The target was a TonB family C-terminal domain-containing protein from Flavobacteriaceae, or possibly one domain of it: MLLIGGTVFAQTGVKAEGNTLTTREIAPVWPGCEGSEASKKTCFKQKLVEHLKENYKFPRDAAGKIIRGKAVVSFNIDEEGKVDILKVEGPKKELNEEAKRIILAIPQMKPGERAGKPVPIRYTVPFTF

The starting binder was a 124-residue nanobody: QVQLVESGGGLVQAGGSLRLSCAASGRTESIQRMGWFRRAPGKEREFVATIILILELTFYTDSVKGRFTISRDHAKNTVSLQMNSLRPEDTAVYYCAANEGISFDYGPENFDYWGQGTRVTVSA

Predicted structure:
């Protein structure tokens, strides 16, 4: 069941997609996250932000200047718990590739479920470089 | 289009405290982090503190650690800076800033939106 309806979990900036009238949807579980479903969801967000911070690099052009701009990556955690890139948007190729690299480095995890079956769960992450 | 409005500035004696607030309005659902910069007379803007909103993960410049606390107010779209043990060198115009993407670059070029500033004066 999706309580609010949207394409991404609605908080400041990170979104997950769900449905309005289905049975309970269980979110993917990041390695090392434990406890209640609520604790695991909070832990997922913590692990995601830590992952982004640990893998974030400052892309530079040939002159050594930091390349600035925005990129948005849409991806699934698929039925096997692996990252599957759906879309990378932004005006600067270097930043799109960096954002994609960071997301692809997310570890395999326990997949999301609906009615006891693994399902893909969609996420969208906006970056500012 | 996001507008940021600071409040809470004023005159305070050294050792005192002030609490700054920053209210965001407009299309605020895309904002990923907010922060505070300051500009002392004759100096460039410097980073003070920032918060990544999703997990309230906070970062501070060294000179304010242990004295300043950035927090997300329980009211939506509001961020506060509690400033304790104020010193004359904390005198500056304080600016609220925000941006839409997740970032770990604290330079002013990496923030999309800026308030008009609120003056903090710390007397000796």
């Amino acid at each position: 069941m999706l309580l609010i309806g949207g394409t991404v979990f609605a908080q400041t900036g990170v979104k997950a997609e769900g449905n309005t009238l289905t049975t309970r949807e269980i979110a993917p579980v990041w390695p090392g996250c434990e406890g209640s479903e609520a604790s695991k969801k909070t832990c997922f967000k913590q692990k995601l932000v830590e992952h982004l911070k640990e893998n974030y690099k400052f892309p530079r052009d040939a002159a050594g200047k930091i390349i600035r701009g925005k990129a948005v990556v849409s991806f699934n955690i698929d039925e096997e718990g692996k990252v599957d890139i759906l879309k990378v948007e932004g005006p600067k190729k270097e930043l799109n590739e960096e954002a994609k690299r960071i997301i692809l480095a997310i570890p395999q995890m326990k997949p999301g479920e609906r009615a006891g079956k693994p399902v893909p769960i969609r996420y969208t992450v906006p970056f500012t470089f | 289009q996001v507008q940021l409005v600071e409040s809470g500035g004023g005159l305070v004696q050294a050792g005192g405290s002030l609490r700054l607030s920053c209210a965001a309005s407009g299309r605020t659902e895309s904002i990923q982090r907010m922060g505070w910069f300051r500009r002392a007379p004759g100096k460039e803007r410097e980073f003070v503190a920032t918060i990544i909103l999703i997990l309230e993960l906070t970062f501070y410049t060294d000179s304010v650690k242990g004295r300043f606390t950035i927090s997300r107010d329980h009211a939506k779209n509001t961020v506060s800076l509690q400033m304790n043990s104020l010193r004359p060198e904390d005198t500056a115009v304080y600016y609220c800033a925000a941006n839409e993407g997740i970032s770990f670059d604290y330079g002013p070029e990496n923030f999309d939106y800026w308030g008009q500033g609120t003056r903090v004066t710390v007397s000796a």

Numbering runs sequentially along each chain rather than by an antibody scheme. All structures and binding effects here were computed, and none was measured.

The target site had a helical face bearing Lys45, Val49, Leu52 and Lys53, loops carrying Tyr56, Phe58 and Arg68, and strands contributing Lys70 and the stretch from Thr124 to Phe129. The nanobody's CDR2 lay against the helix, while CDR3 paired its backbone with the terminal strand, rested Phe104 on the helix and offered acidic side chains to target Arg68 and Lys70.

The first candidate combined I54R, L55F and E100D, and the predicted effect on affinity was beneficial. In CDR2, Ile54 had leaned on target Lys45, whereas Arg54 hydrogen-bonded to the backbone of target Thr124. Phe55 kept leucine's contacts with target Lys45 and Val49 but exchanged Gln46 for Leu48, plausibly a better hydrophobic fit. In CDR3, position 100 only grazed the target either way. The pose shifted, with binder Phe104 gaining target Val49 and binder Ile102 losing target Leu52. The three changes shared the credit and went forward as the current lead.

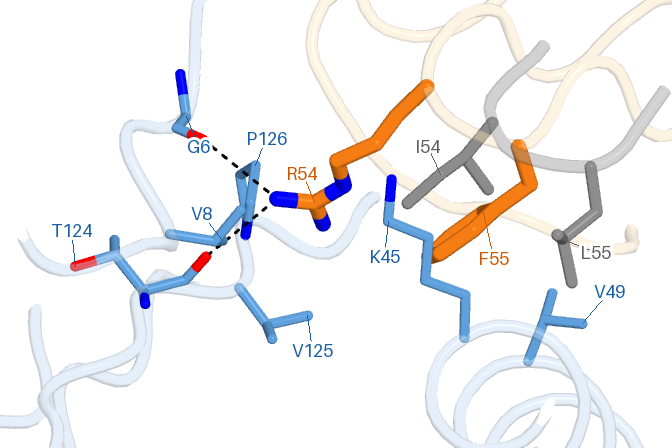
I54R and L55F near target Lys45, Val49 and Thr124, with old side chains gray, new ones orange and target residues blue. Each close-up shows one of several predicted models, with close polar atoms joined by dashes; only those that persist from model to model count as bonds in the text.

With T28W and D112Y, the modelled association seemed to deteriorate. Position 28 in CDR1 made no lasting contact before or after. In CDR3, Tyr112 lay against target Lys70 and Thr128 but gave up aspartate's salt bridge to that lysine, and binder Asn99 lost its hydrogen bond to target Thr128. The new packing apparently did not repay the polar losses.

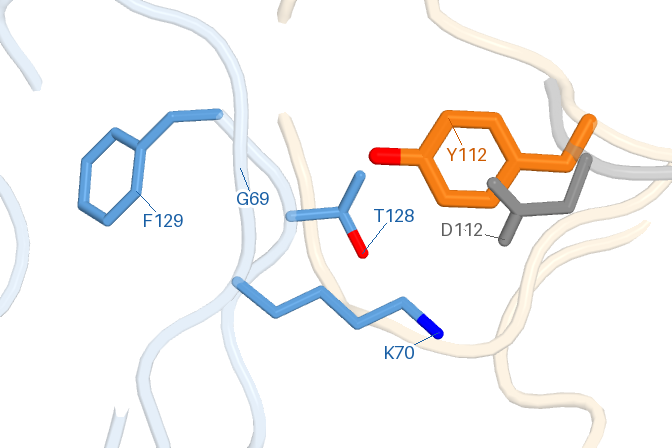
D112Y beside target Lys70 and Thr128.

Introducing Q32N, G107S and N110S gave a decline in predicted binding. Shortening Gln32 in CDR1 nearly removed its contact with target Pro126. In CDR3, Ser110 lost asparagine's hydrogen bond to the backbone of target Phe129, while Ser107 gained one to target Arg68. The lost reach of two side chains may have outweighed that gain.

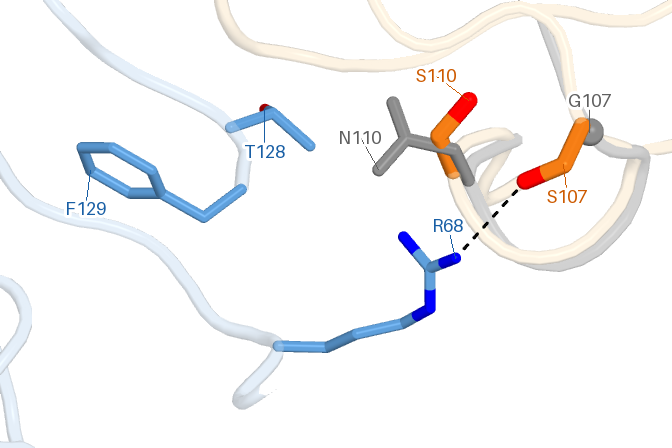
N110S and G107S with target Arg68, Thr128 and Phe129.

Once F55I and S103G were made, recognition of the target was predicted to deteriorate. Ile55 still met target Lys45 and Val49 but no longer Leu48. Gly103 in CDR3 lacked the hydroxyl of serine, which had hydrogen-bonded to target Tyr56 and the Thr128 backbone. The pose moved, bringing binder Asn110 against target Thr128 and breaking the bond from binder Arg54 to the strand. Either change could have been responsible.

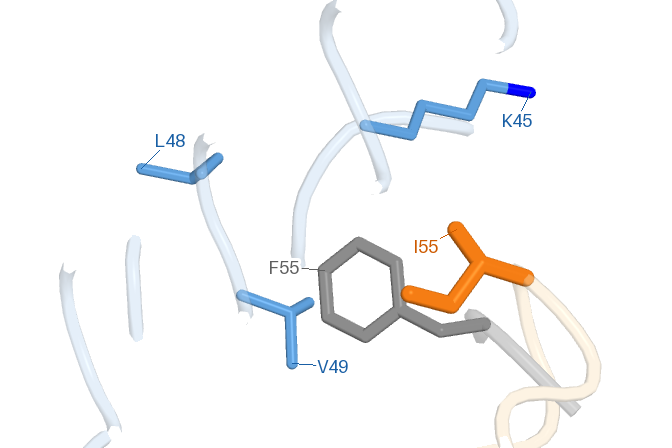
F55I against target Lys45, Leu48 and Val49.

What N110D and D112E produced was much weaker predicted binding. In the current lead, Asn110 bonded to the backbone of target Phe129 and Asp112 paired with target Lys70. The candidate could not be placed reliably, so its contacts were unknown. Both changes looked conservative, but aspartate lacks asparagine's hydrogen-bond donor, and glutamate's extra carbon might have misplaced the charge.

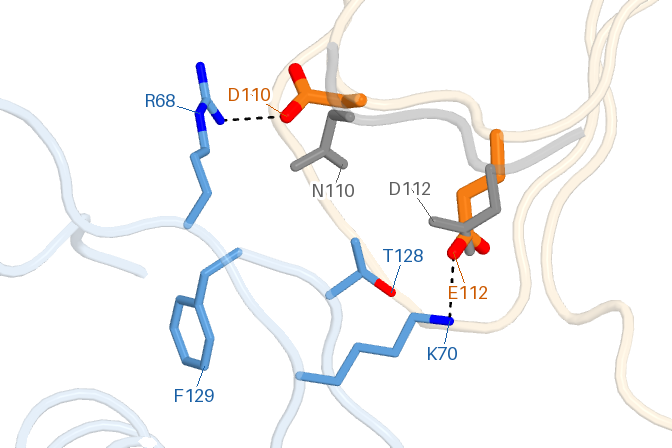
N110D and D112E near target Arg68, Lys70 and Phe129.

For Q32Y, F104L and N110V, the computed effect on affinity was strongly detrimental, and no trustworthy arrangement emerged. Binder Phe104 had spanned target Val49, Leu52, Lys53 and Tyr56, a patch that leucine would probably cover less well. Valine could not supply a side-chain hydrogen bond at 110, and tyrosine added bulk where Gln32 had met target Pro126, so the ring was not the only suspect.

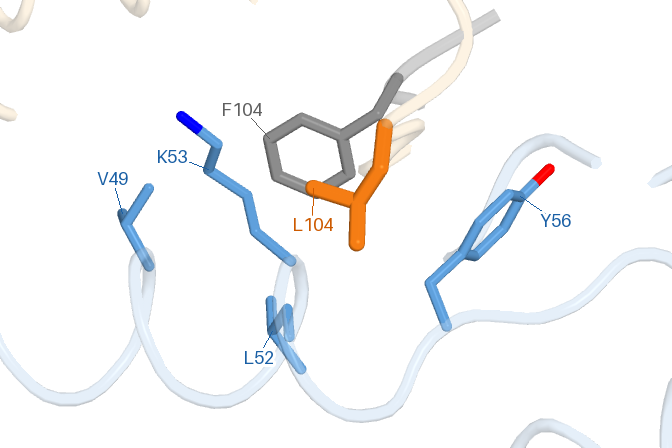
F104L among target Val49, Leu52, Lys53 and Tyr56.

With G101F and F104Q, the association seemed to deteriorate sharply in the model, leaving the binder's position uncertain. Gly101 in CDR3 had made a backbone hydrogen bond to target Thr128, an approach perhaps too close to admit a ring. Glutamine at 104 meanwhile offered a polar amide to a largely hydrophobic patch.

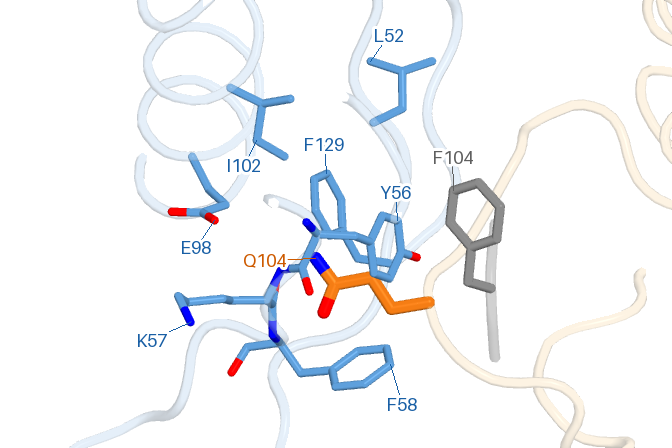
F104Q laid onto the current lead's pose, with target Leu52, Tyr56 and Phe58.

Introducing G101S, N110I and D112P brought a steep decline in expected binding. No dependable complex was available to inspect, but the chemistry suggested several costs. Serine might have crowded the strand at target Thr128, isoleucine had no amide for the target Phe129 backbone, and proline removed the charge facing target Lys70 while constraining CDR3.

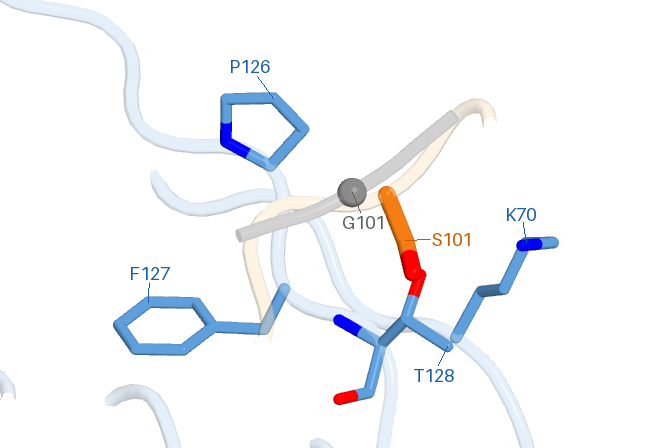
G101S laid onto the current lead's pose, beside target Pro126, Phe127 and Thr128.

When R54S, D105I and D112L were made, predicted recognition deteriorated greatly, and the binder found no convincing placement. Asp105 in CDR3 had touched target Phe58 and formed a salt bridge with Arg68, while Asp112 had paired with target Lys70. Hydrophobic replacements could sustain neither bridge, and Ser54 was probably too short to reach target Thr124.

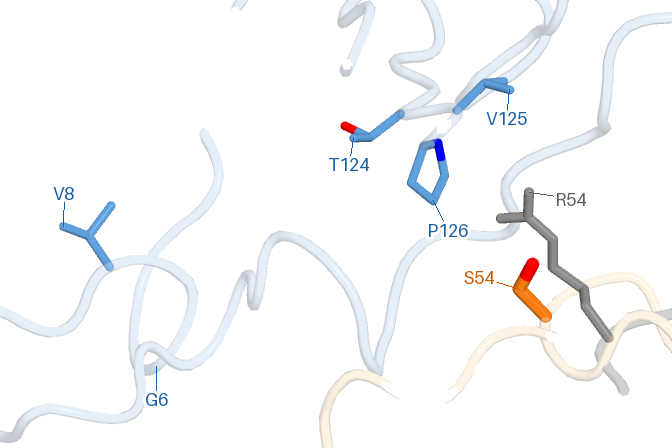
R54S near target Thr124, Val125 and Pro126.

What I102T and D105H produced was far weaker modelled binding, with no clear geometry. Binder Ile102 had paired backbone to backbone with target Pro126 and Thr128. Threonine could in principle keep those bonds, so any cost there may have come from its smaller, more polar side chain. His105 removed a negative charge facing target Arg68.

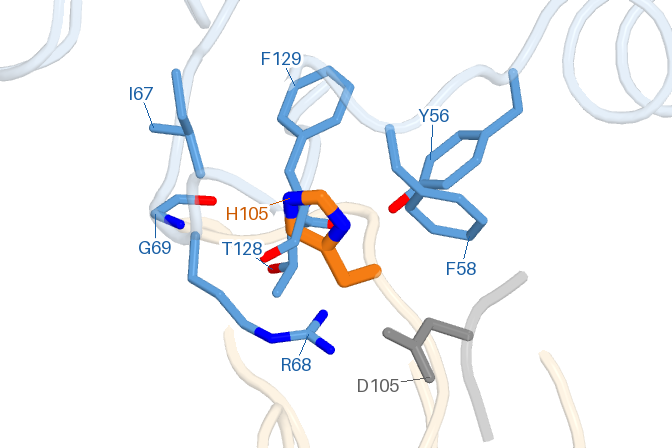
D105H laid onto the current lead's pose, near target Phe58 and Arg68.

The expected effect of F59Q and G101M on affinity was severely detrimental. Phe59 in CDR2 had rested against target Lys53, whose long aliphatic stem suits a ring, and methionine added bulk where Gly101 had approached target Thr128. Lost packing and crowding were both plausible, though the model was too uncertain to show either.

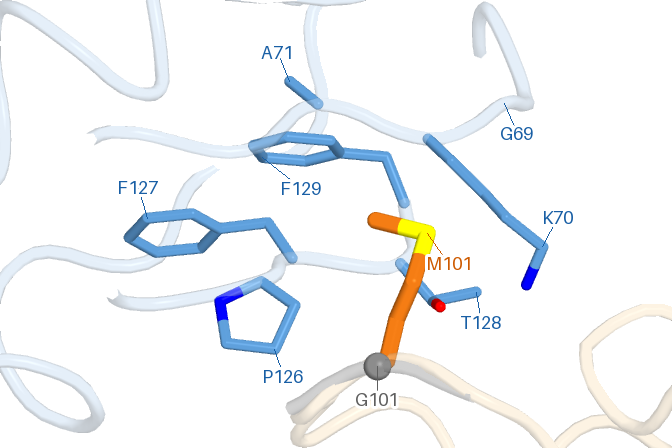
G101M laid onto the current lead's pose, with target Lys70, Pro126 and Thr128.

With R54S, F104T and D105Y, the computed association deteriorated markedly, and no reliable contacts could be read. The original residues had engaged the target's Thr124 backbone, its Leu52 and Tyr56 patch, and Arg68, respectively. Giving up reach, aromatic surface and charge together probably undermined all three parts of the site.

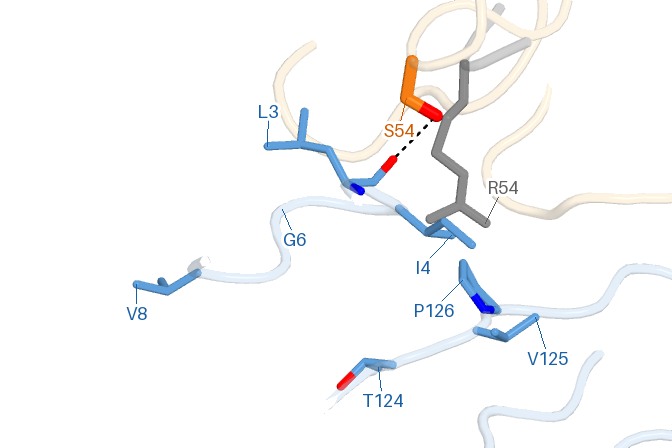
R54S with target Ile4, Val8 and Thr124.

Introducing R54N, F55L and F59E gave a large decline in predicted binding and an ill-defined complex. Asn54 was much shorter than the arginine that had reached target Thr124, Leu55 lacked the ring that had met target Leu48, and Glu59 replaced the ring against target Lys53. An acid near that lysine might look attractive, but it did not rescue this combination.

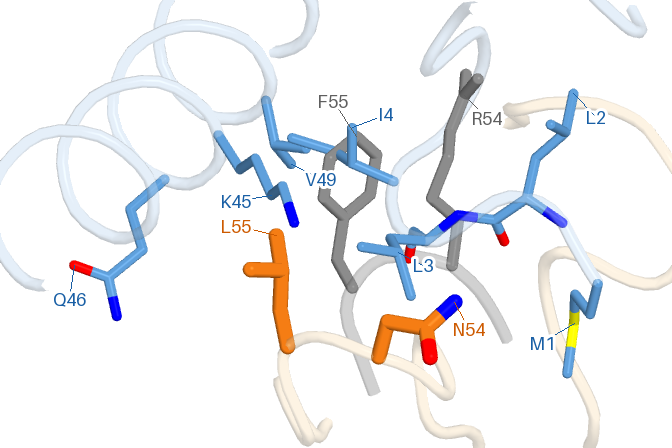
F55L and R54N near target Lys45, Gln46 and Val49.

Once G101D and N110T were made, recognition was expected to deteriorate badly. Both original residues had hydrogen-bonded to the target's terminal strand, at Thr128 and Phe129. The new geometry was unresolved, but a carboxylate may have fitted poorly so near the strand, and threonine may have lacked asparagine's reach.

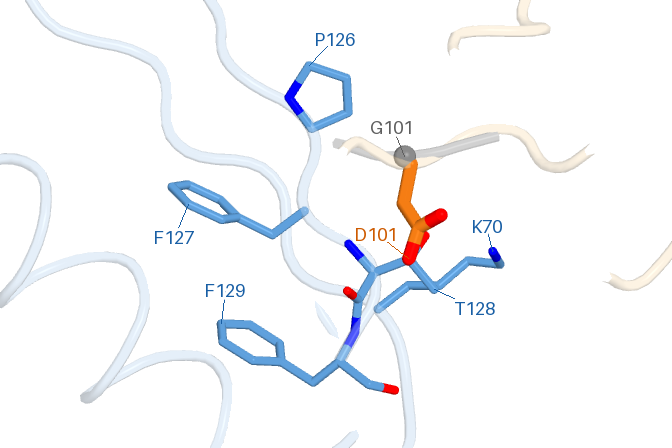
G101D laid onto the current lead's pose, beside target Lys70 and Thr128.

What N99T and S103I produced was much weaker computed binding, without a credible docking. In CDR3, Asn99 had hydrogen-bonded to target Thr128, and Ser103 to that residue's backbone and to target Tyr56. Threonine shortened one partner and isoleucine replaced the other's hydroxyl with branched bulk, presumably disrupting this polar network.

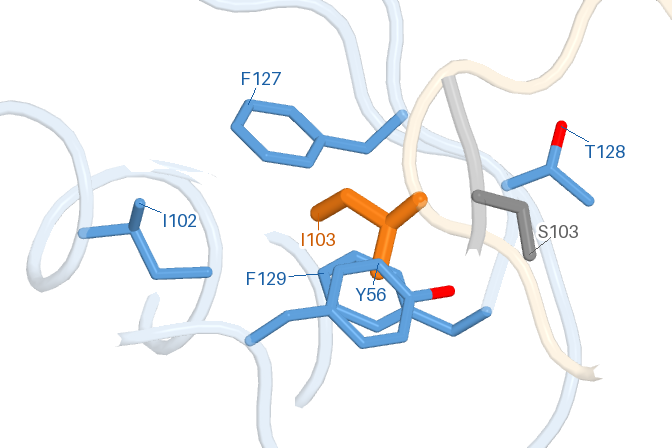
S103I laid onto the current lead's pose, near target Tyr56 and Thr128.

For L57G and F111Y, the predicted effect on affinity was beneficial. Leu57 in CDR2 had lain against target Val49, which glycine scarcely reached, and position 111 in CDR3 had no persistent target contact with either ring. Binder Ile102, however, regained target Leu52. Removing bulk may have let the loops settle differently, but the contacts did not clearly explain the gain. Both changes were carried into the current lead.

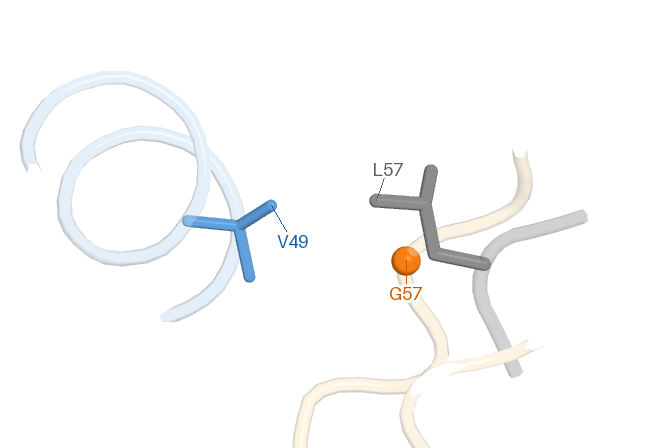
L57G beside target Val49.

With G107T and N110F, the modelled association seemed to deteriorate greatly. Thr107, like glycine, made no stable contact. Phe110 traded the hydrogen bond to the target backbone for packing against target Phe58, Arg68 and Phe129. Meanwhile binder Asn99 and Ser103 lost their hydrogen bonds to target Thr128, and binder Asp105 lost its salt bridge to target Arg68. The ring may have found room at its polar neighbours' expense, and the candidate was dropped.

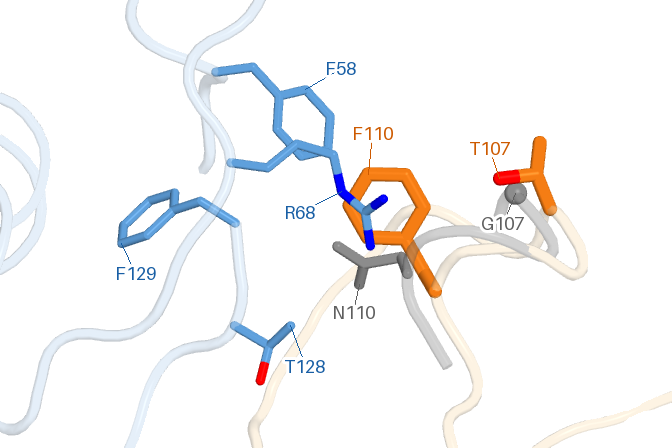
N110F and G107T with target Phe58, Arg68 and Phe129.

The best design overall carried I54R, L55F, L57G, E100D and F111Y. It was predicted to bind far better than the start, although its interface was modelled with only moderate confidence.

Its sequence was: QVQLVESGGGLVQAGGSLRLSCAASGRTESIQRMGWFRRAPGKEREFVATIILRFEGTFYTDSVKGRFTISRDHAKNTVSLQMNSLRPEDTAVYYCAANDGISFDYGPENYDYWGQGTRVTVSA

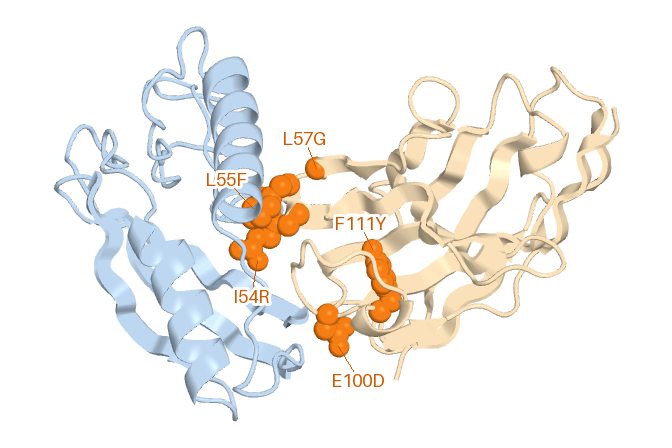
The whole final complex, with the target pale blue, the binder pale orange and side chains that differ from the start as orange spheres.

Taken together, the predictions favored a CDR3 lying closely along the target's terminal strand: glycine at 101, Ile102 pairing through its backbone, and the polar Asn99, Ser103 and Asn110 hydrogen-bonding around target Thr128 and Phe129. Binder Gln32 and the long Arg54 extended that hold to target Pro126 and Thr124. Against the helix they favored aromatic rings at binder positions 55, 59 and 104, with no side chain needed at 57 alongside Tyr111. The target's basic residues were best met by acids, with binder Asp105 and Glu109 facing target Arg68, and binder Asp112 facing target Lys70.

They disfavored every candidate that put a side chain at binder position 101, removed the ring at 104, or replaced Asp105, Asn110 or Asp112, even conservatively. Since changes always came in groups and Glu109 was never varied, these preferences remained inferences. The broadest was to avoid trading this site's hydrogen bonds and salt bridges for extra hydrophobic contact.